The target is a PD(D/E)XK endonuclease domain-containing protein.

Target sequence: MAHETAKVGAVSEQLAVAILMANGWDVNIPVAVEAYDLIAEDPEDKRLKRIQVKTVKVRKDAGNKGQLVIKGVKSSGKVYTEDEAHYLAGLYGTYLFLVPNTGQTEYAAKDATQACKKWRTLTLDKRN

Starting minibinder sequence: MKISIEEVREAVLRIVRDRFPDDYEAVKELVERGLDEKDIEELRKFPPQLSRLLSAYKILRYLEENGLLQ

This is the structural model for those sequences.
Amino acid sequence: MAHETAKVGAVSEQLAVAILMANGWDVNIPVAVEAYDLIAEDPEDKRLKRIQVKTVKVRKDAGNKGQLVIKGVKSSGKVYTEDEAHYLAGLYGTYLFLVPNTGQTEYAAKDATQACKKWRTLTLDKRN
Amino acid sequence: MKISIEEVREAVLRIVRDRFPDDYEAVKELVERGLDEKDIEELRKFPPQLSRLLSAYKILRYLEENGLLQ
């Protein structure tokens, strides 16, 4: 079975399922090994979106302290290409930030307030 | 960045009430019993999206019981 680190990553994936479904998405998990974690139907346009789940990181270096960062790279160091994922979904507490994948190594927001303004934000408490 | 399993359970039940109302009472009973391994066959009888949600909850409970839920 997977490393303890892989089990912690599973927390983020399972929370993302709950958050997406709380916001009206239908969620599917690919049977074959793929670059993305989920295929989910977006209630806004009824289209399937390939989603890679990430845990949001908070920077600690002096110049960027508090910055929220979502990494756009695989374990290999290569970016998720636009063909591989539509969104990088950053889990931050009970918030899920849907970041359009534009092939960048990382995506950042100054703080949570800016993140909610920049990115479509789903919450676990969402009704309807 | 910490979430409690109690918050997750409450959210799961809200999702079920809102999206799967016909199954809500059955799911509530199952969740309150603890949703252990013997309940697997019952999960197969639910709509696929509901079964997926309950499977996610079961995994999160397993991780919490092992001290891995942050």

All structures and binding effects here are predictions drawn from modelled interfaces, and none has been measured.

## Trial 1: positions 52 and 62

The variant carrying Arg52 to Phe and Tyr62 to Ser is predicted to bind less tightly than the starting design. Arg52, in the binder's fourth helix, hydrogen-bonds to the backbone of target Val27 and lies against Val27, Asn28 and Ile29. Phe cannot donate that bond and keeps only the Val27 packing. Neither residue at position 62 holds a steady target contact, so position 52 is the likelier cause, though the edits are not separated.

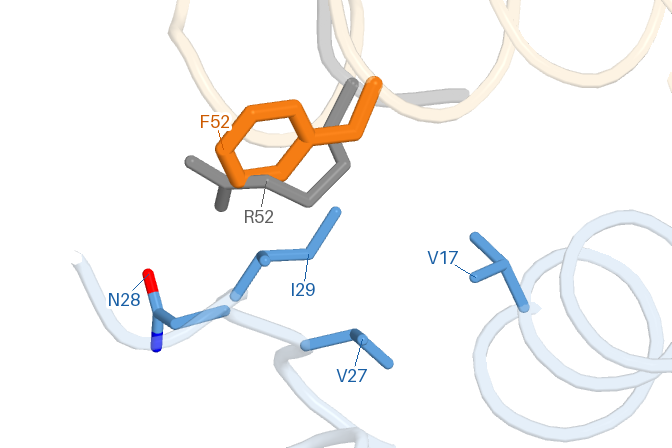
Arg52 to Phe near target Val27, Asn28 and Ile29, with the old side chain gray, the new one orange and target residues blue. In every panel, a dashed line is a polar contact in that particular model; the text counts only contacts that most of the models share.

## Trial 2: position 1

Incorporating Met1 to Leu should leave predicted affinity about the same. At the binder's N-terminus, Met rests on target Tyr92 and Gly93, whereas Leu settles against Val11 and Leu91. One hydrophobic contact apparently substitutes for another, and Met1 stays.

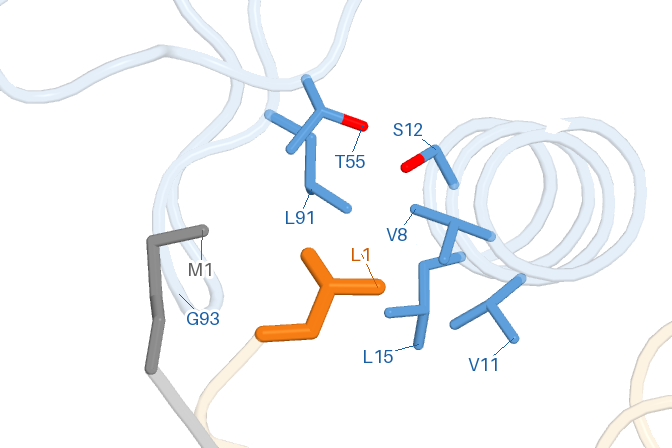
Met1 to Leu, with target residues including Val11, Leu91 and Gly93.

## Trial 3: position 60

Against the target, the Leu60 to Tyr form is predicted to perform far worse than the starting design. Leu60 reaches from the fourth helix to Val11, Gln14 and Leu15 on a target helix. The Tyr variant cannot be placed reliably, which suggests that a longer, rigid ring with a hydroxyl fits poorly between the helices.

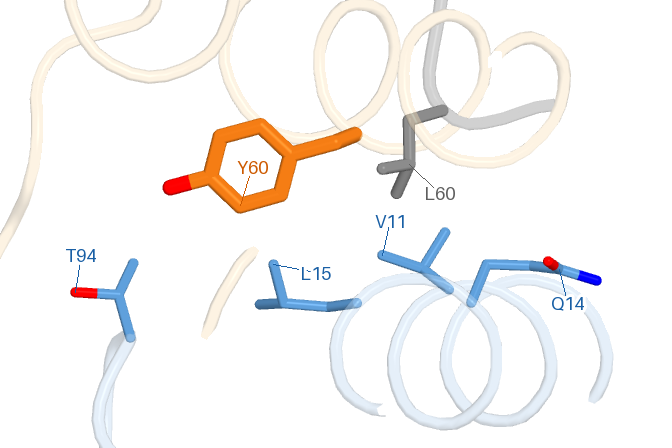
Leu60 to Tyr beside target Val11, Gln14, Leu15 and Thr94.

## Trial 4: positions 18 and 52

Together, Asp18 to Gln and Arg52 to Asn produce much weaker predicted binding. Asp18, in the binder's first helix, only grazes target Arg127, and Gln makes no lasting contact. Asn52 keeps the hydrogen bond to target Val27 but loses the packing along Val27 to Ile29. Binder Arg14 also gives up its salt bridge to target Asp125, while gaining a backbone bond to Leu124. Either edit could be responsible, but keeping the Val27 bond is not enough to protect this variant.

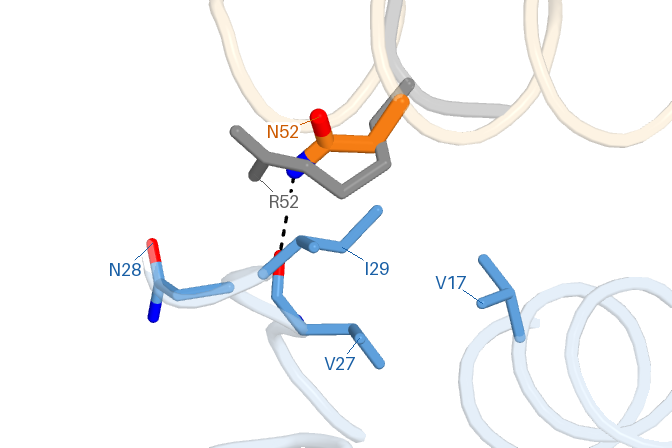
Arg52 to Asn near target Val27, Asn28 and Ile29.

## Trial 5: positions 14 and 53

The variant with Arg14 to Lys and Leu53 to Phe is expected to bind far less tightly than the starting design. Arg14, in the first helix, pairs with target Asp125 while sitting near the like-charged Arg127. Leu53, in the fourth, covers target Ala18 and Met21. Lys preserves the charge and Phe the hydrophobicity, yet no dependable binding pose emerges. Shape may matter at either site.

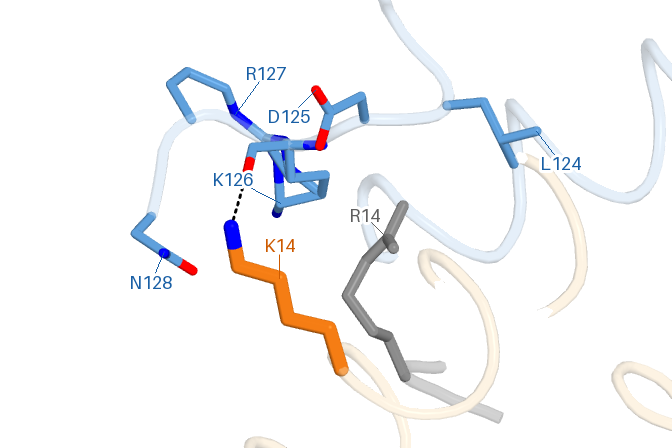
Arg14 to Lys beside the target loop from Leu124 to Asn128.

## Trial 6: positions 49 and 52

Incorporating Gln49 to Leu and Arg52 to Trp sharply reduces predicted affinity. Gln49 lies against target Met21, Asp26 and Val27 and, like Arg52, hydrogen-bonds to the Val27 backbone. The variant's placement is uncertain. Putting two hydrophobic residues here plausibly leaves the target strand's polar backbone without suitable partners, although neither edit can be blamed individually.

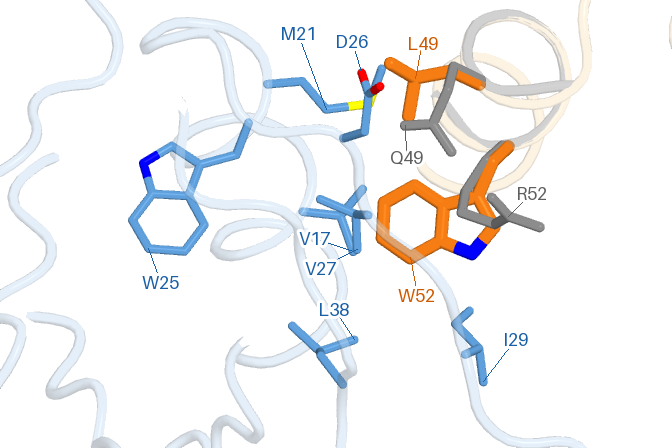
Gln49 to Leu and Arg52 to Trp, laid onto the earlier design's pose near target Met21, Asp26, Val27 and Ile29.

## Trial 7: position 70

The Gln70 to Val form performs on a par with the starting design in predicted binding. Gln at the binder's C-terminus has no stable contact, and Val merely brushes target Val8 and Val11. So light a touch seems to add little, and the edit is not kept.

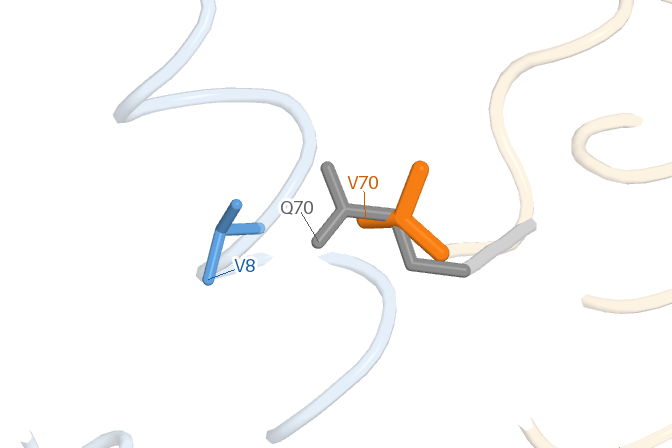
Gln70 to Val near target Val8.

## Trial 8: position 53

What Leu53 to Trp produces is far weaker predicted binding. Leu fits against target Ala18 and Met21, while the Trp variant finds no convincing pose. The indole is probably too bulky for this spot on the target helix. Excess bulk could also explain trial 5, without clearing the Lys14 in that variant.

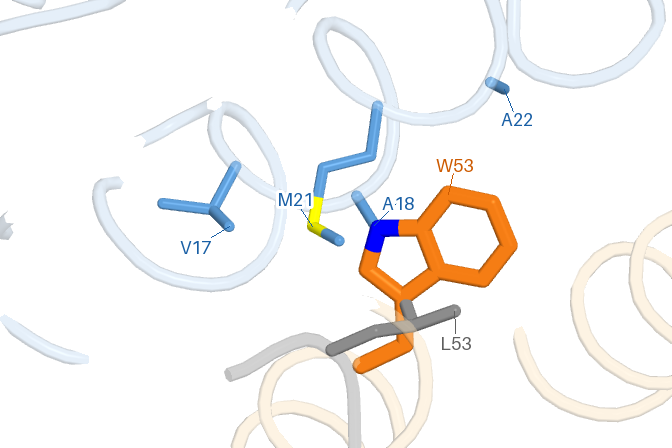
Leu53 to Trp against target Val17, Ala18, Met21 and Ala22.

## Trial 9: position 59

The Ile59 to Val variant is modelled to bind about as tightly as the starting design. Both side chains reach from the fourth helix to target Gln14, so Ile's extra carbon seems dispensable. Binder Arg14 picks up a hydrogen bond to the backbone of target Leu124 without evident benefit. Ile59 stays.

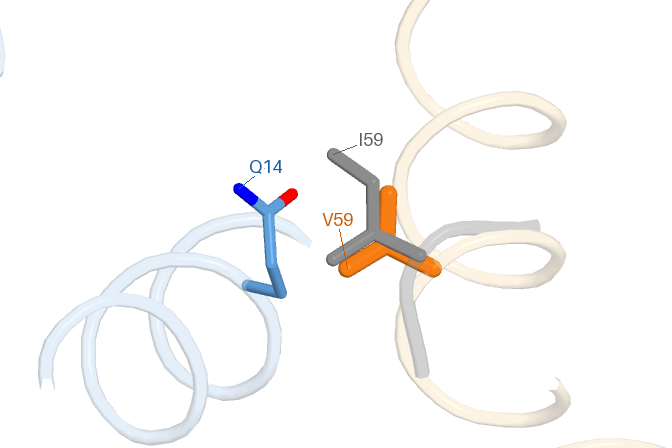
Ile59 to Val beside target Gln14.

## Trial 10: position 49

Incorporating Gln49 to Arg greatly lowers predicted affinity. Arg might seem a natural partner for nearby target Asp26, but the variant has no trustworthy pose. Gln appears to have the length and polarity to bond to the Val27 backbone while nestling against Met21. Neither the longer, charged Arg nor the nonpolar Leu of trial 6 offers that combination.

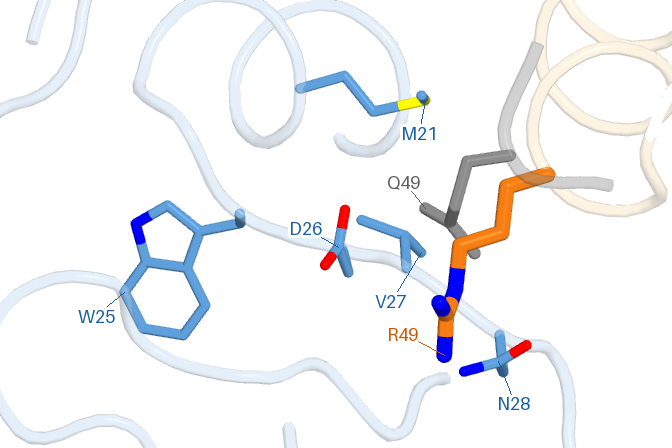
Gln49 to Arg near target Met21, Trp25, Asp26, Val27 and Asn28.

## Trial 11: position 53

Against the target, the Leu53 to Asn form is expected to perform far worse than the starting design. Asn is close to Leu in size, but it offers a polar amide to the nonpolar Ala18 and Met21 of the target, and the complex is no longer modelled with confidence. Taken with the aromatic variants, this suggests that the site needs both moderate size and hydrophobicity.

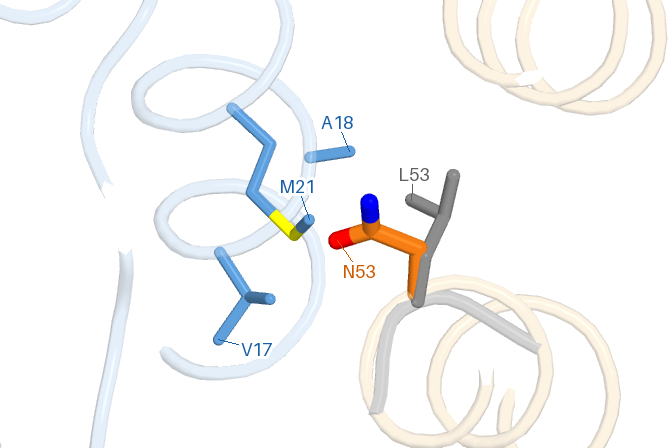
Leu53 to Asn, laid onto the earlier design's pose beside target Val17, Ala18 and Met21.

## Trial 12: positions 3 and 62

What Ile3 to Val and Tyr62 to Lys produce together is tighter predicted binding. In the binder's N-terminal loop, Val touches target Leu15 and Thr94 just as Ile does. Lys62, like Tyr, has no steady partner on the target. The contacts do not explain the gain or assign it to either edit. Both are carried forward in what is now the best design so far.

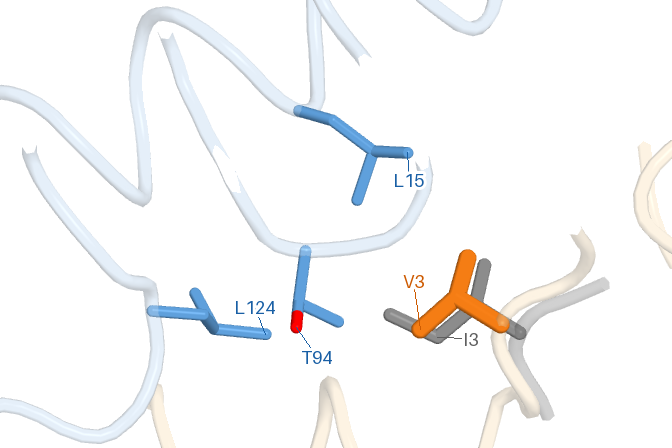
Ile3 to Val near target Leu15, Thr94 and Leu124.

## Trial 13: position 7

The Glu7 to Gln variant is predicted to bind more tightly than the best design so far. Glu7, in the first helix, just skims target Leu124, while Gln lightly touches Thr94, Leu124 and Asp125. Removing a negative charge near Asp125 may relieve repulsion while preserving the side chain's shape. Binder Val3 also gains contact with target Gly93, and binder Ile15 with Met21. Gln7 joins Val3 and Lys62.

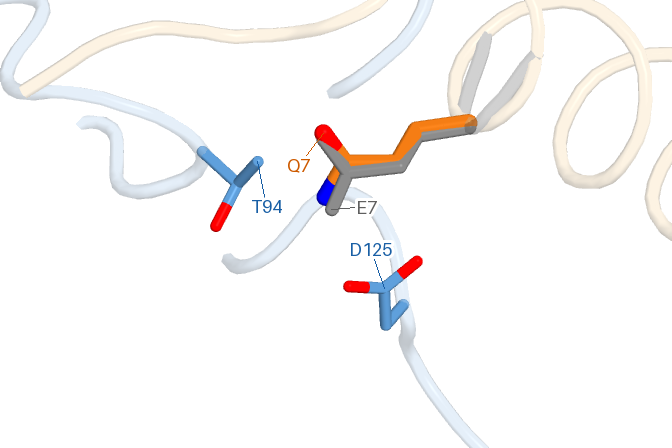
Glu7 to Gln near target Thr94 and Asp125.

## Trial 14: position 59

Incorporating Ile59 to Val into this updated design does not appreciably alter predicted affinity. Val again preserves the contact with target Gln14, so the tolerance seen in trial 9 holds in a second background. Ile59 is retained.

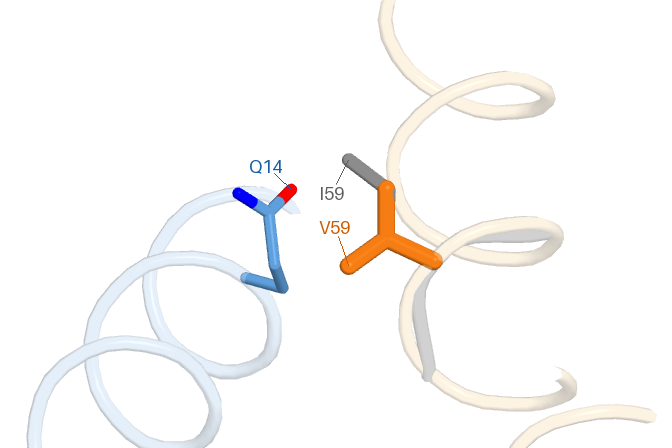
Ile59 to Val in the updated design, beside target Gln14.

## Trial 15: positions 14 and 53

The form combining Arg14 to Val and Leu53 to Glu performs far worse in prediction than the best design so far, and its pose is unresolved. Val cannot reproduce Arg14's salt bridge to target Asp125 or its bond to the Leu124 backbone. Glu puts a charge where Leu covers target Ala18 and Met21. Since other edits at position 53 are damaging on their own, this result says little about how much Arg14 matters.

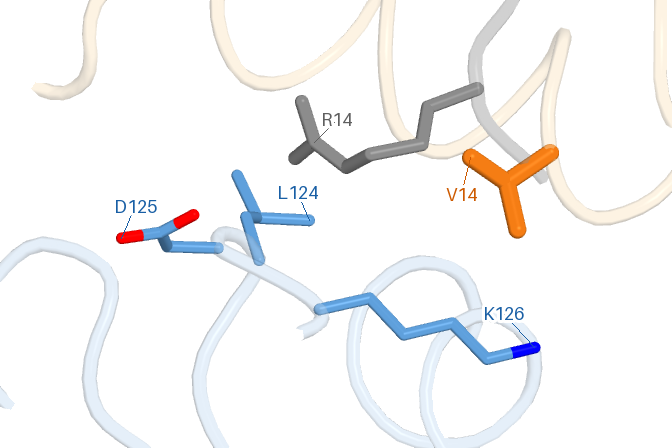
Arg14 to Val near target Leu124, Asp125 and Lys126.

## Trial 16: position 19

What Arg19 to Ala produces is a large drop in predicted binding. From the first helix, Arg19 hydrogen-bonds to the backbones of target Met21 and Trp25, lies over Gly24 and forms a salt bridge with Asp26. A methyl group can supply none of these polar interactions, and no reliable pose remains. Arg19 appears to anchor the binder where the target helix turns into a strand.

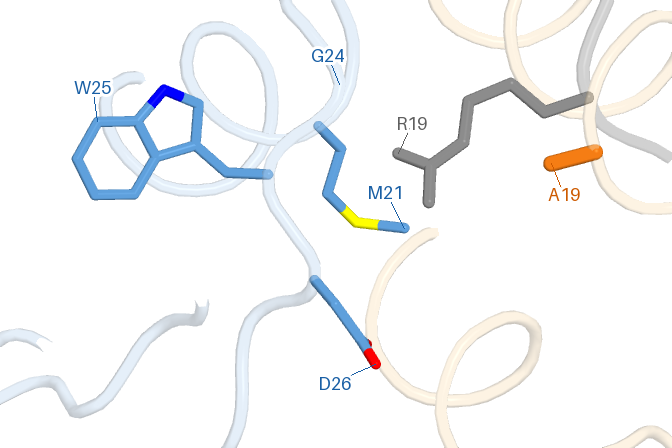
Arg19 to Ala beside target Met21, Gly24, Trp25 and Asp26.

## Trial 17: position 11

The Ala11 to Gln variant is expected to bind far less tightly than the best design so far. Ala11, in the first helix, sits against target Leu124. Gln keeps that contact and extends to Asp125, but binder Ile15 loses its hold on target Met21. The larger side chain may wedge the helix away, costing more than the added contact returns.

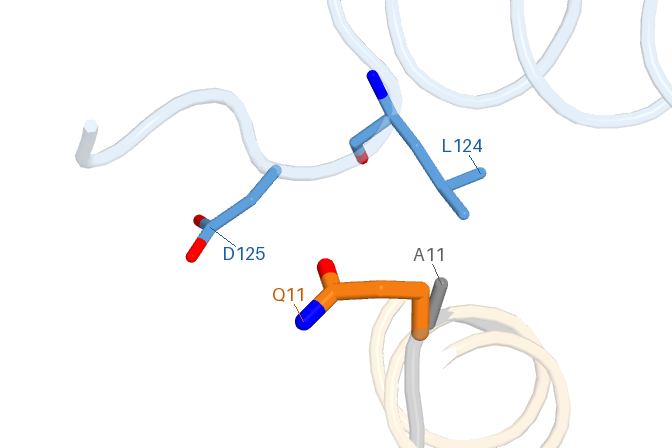
Ala11 to Gln against target Leu124 and Asp125.

## Trial 18: position 63

Incorporating Leu63 to Ala boosts predicted affinity. Leu63, late in the fourth helix, touches target Ala10 and Val11, while Ala touches only Val11. Binder Leu68 also parts from target Lys7. These losses do not account for the improvement, though a smaller residue might let the helix seat more comfortably. Ala63 is carried forward.

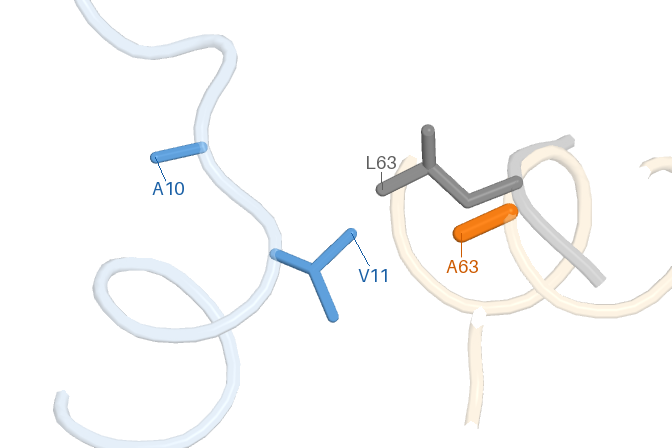
Leu63 to Ala near target Ala10 and Val11.

## Trial 19: position 15

Against the target, the Ile15 to Glu form is predicted to perform far worse than the best design so far. Glu occupies Ile's place on the first helix against target Met21 and Ala22, but brings a carboxylate to a nonpolar surface. Binder Arg19 loses its bond to the Met21 backbone and its contact with Gly24, and binder Phe20 slips off Met21. The charge seems to unsettle the neighbouring anchor as well as its own site.

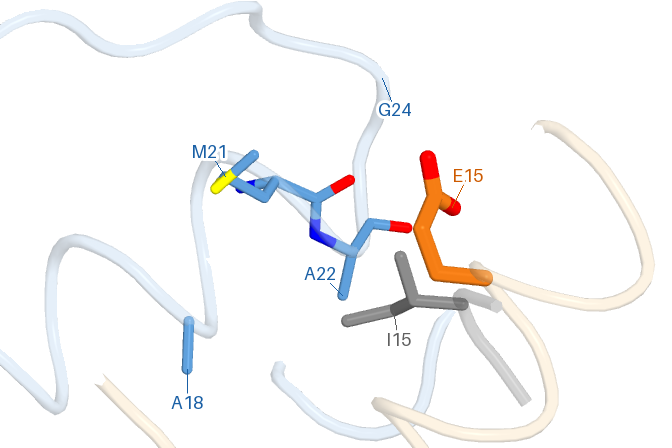
Ile15 to Glu near target Ala18, Met21, Ala22 and Gly24.

## What the target wants

The best design overall comes from trial 18 and carries Ile3 to Val, Glu7 to Gln, Tyr62 to Lys and Leu63 to Ala. Its interface is modelled with confidence, and it is predicted to bind far better than the starting design.

Final sequence: MKVSIEQVREAVLRIVRDRFPDDYEAVKELVERGLDEKDIEELRKFPPQLSRLLSAYKILRKAEENGLLQ

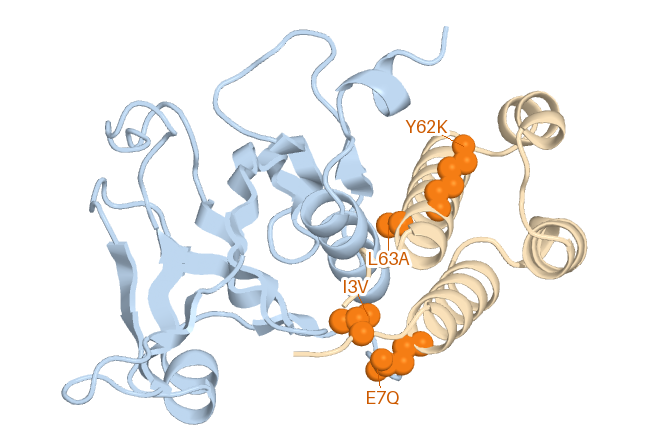
The final complex, with the target pale blue, the binder pale orange and side chains that differ from the start shown as orange spheres.

The predictions favor a close hydrophobic fit along the target helix from Val11 to Ala22. Binder Ile15, Leu53 and Leu60 supply it with medium-sized aliphatic side chains, supported by Phe20 and Ala56. Beside this patch, they favor Arg19 for the target backbone at Met21 and Trp25 and the charge of Asp26, and Gln49 for the Val27 backbone.

Binder Arg14 and Arg52 are reasonable to keep, on weaker evidence. Neither is edited alone, and in the final model Arg14 lacks its Asp125 salt bridge and Arg52 its Val27 hydrogen bond.

Around this core, the predictions favor small residues at binder positions 11 and 63, neutral Gln over Glu at 7, and Val3 with Lys62 as a pair. Positions 1, 59 and 70 tolerate the aliphatic replacements tried. They disfavor aromatic bulk at 53 or 60, polar or charged groups at 15 or 53, a longer side chain at 11, and replacements that disturb the polar anchors at 19 and 49.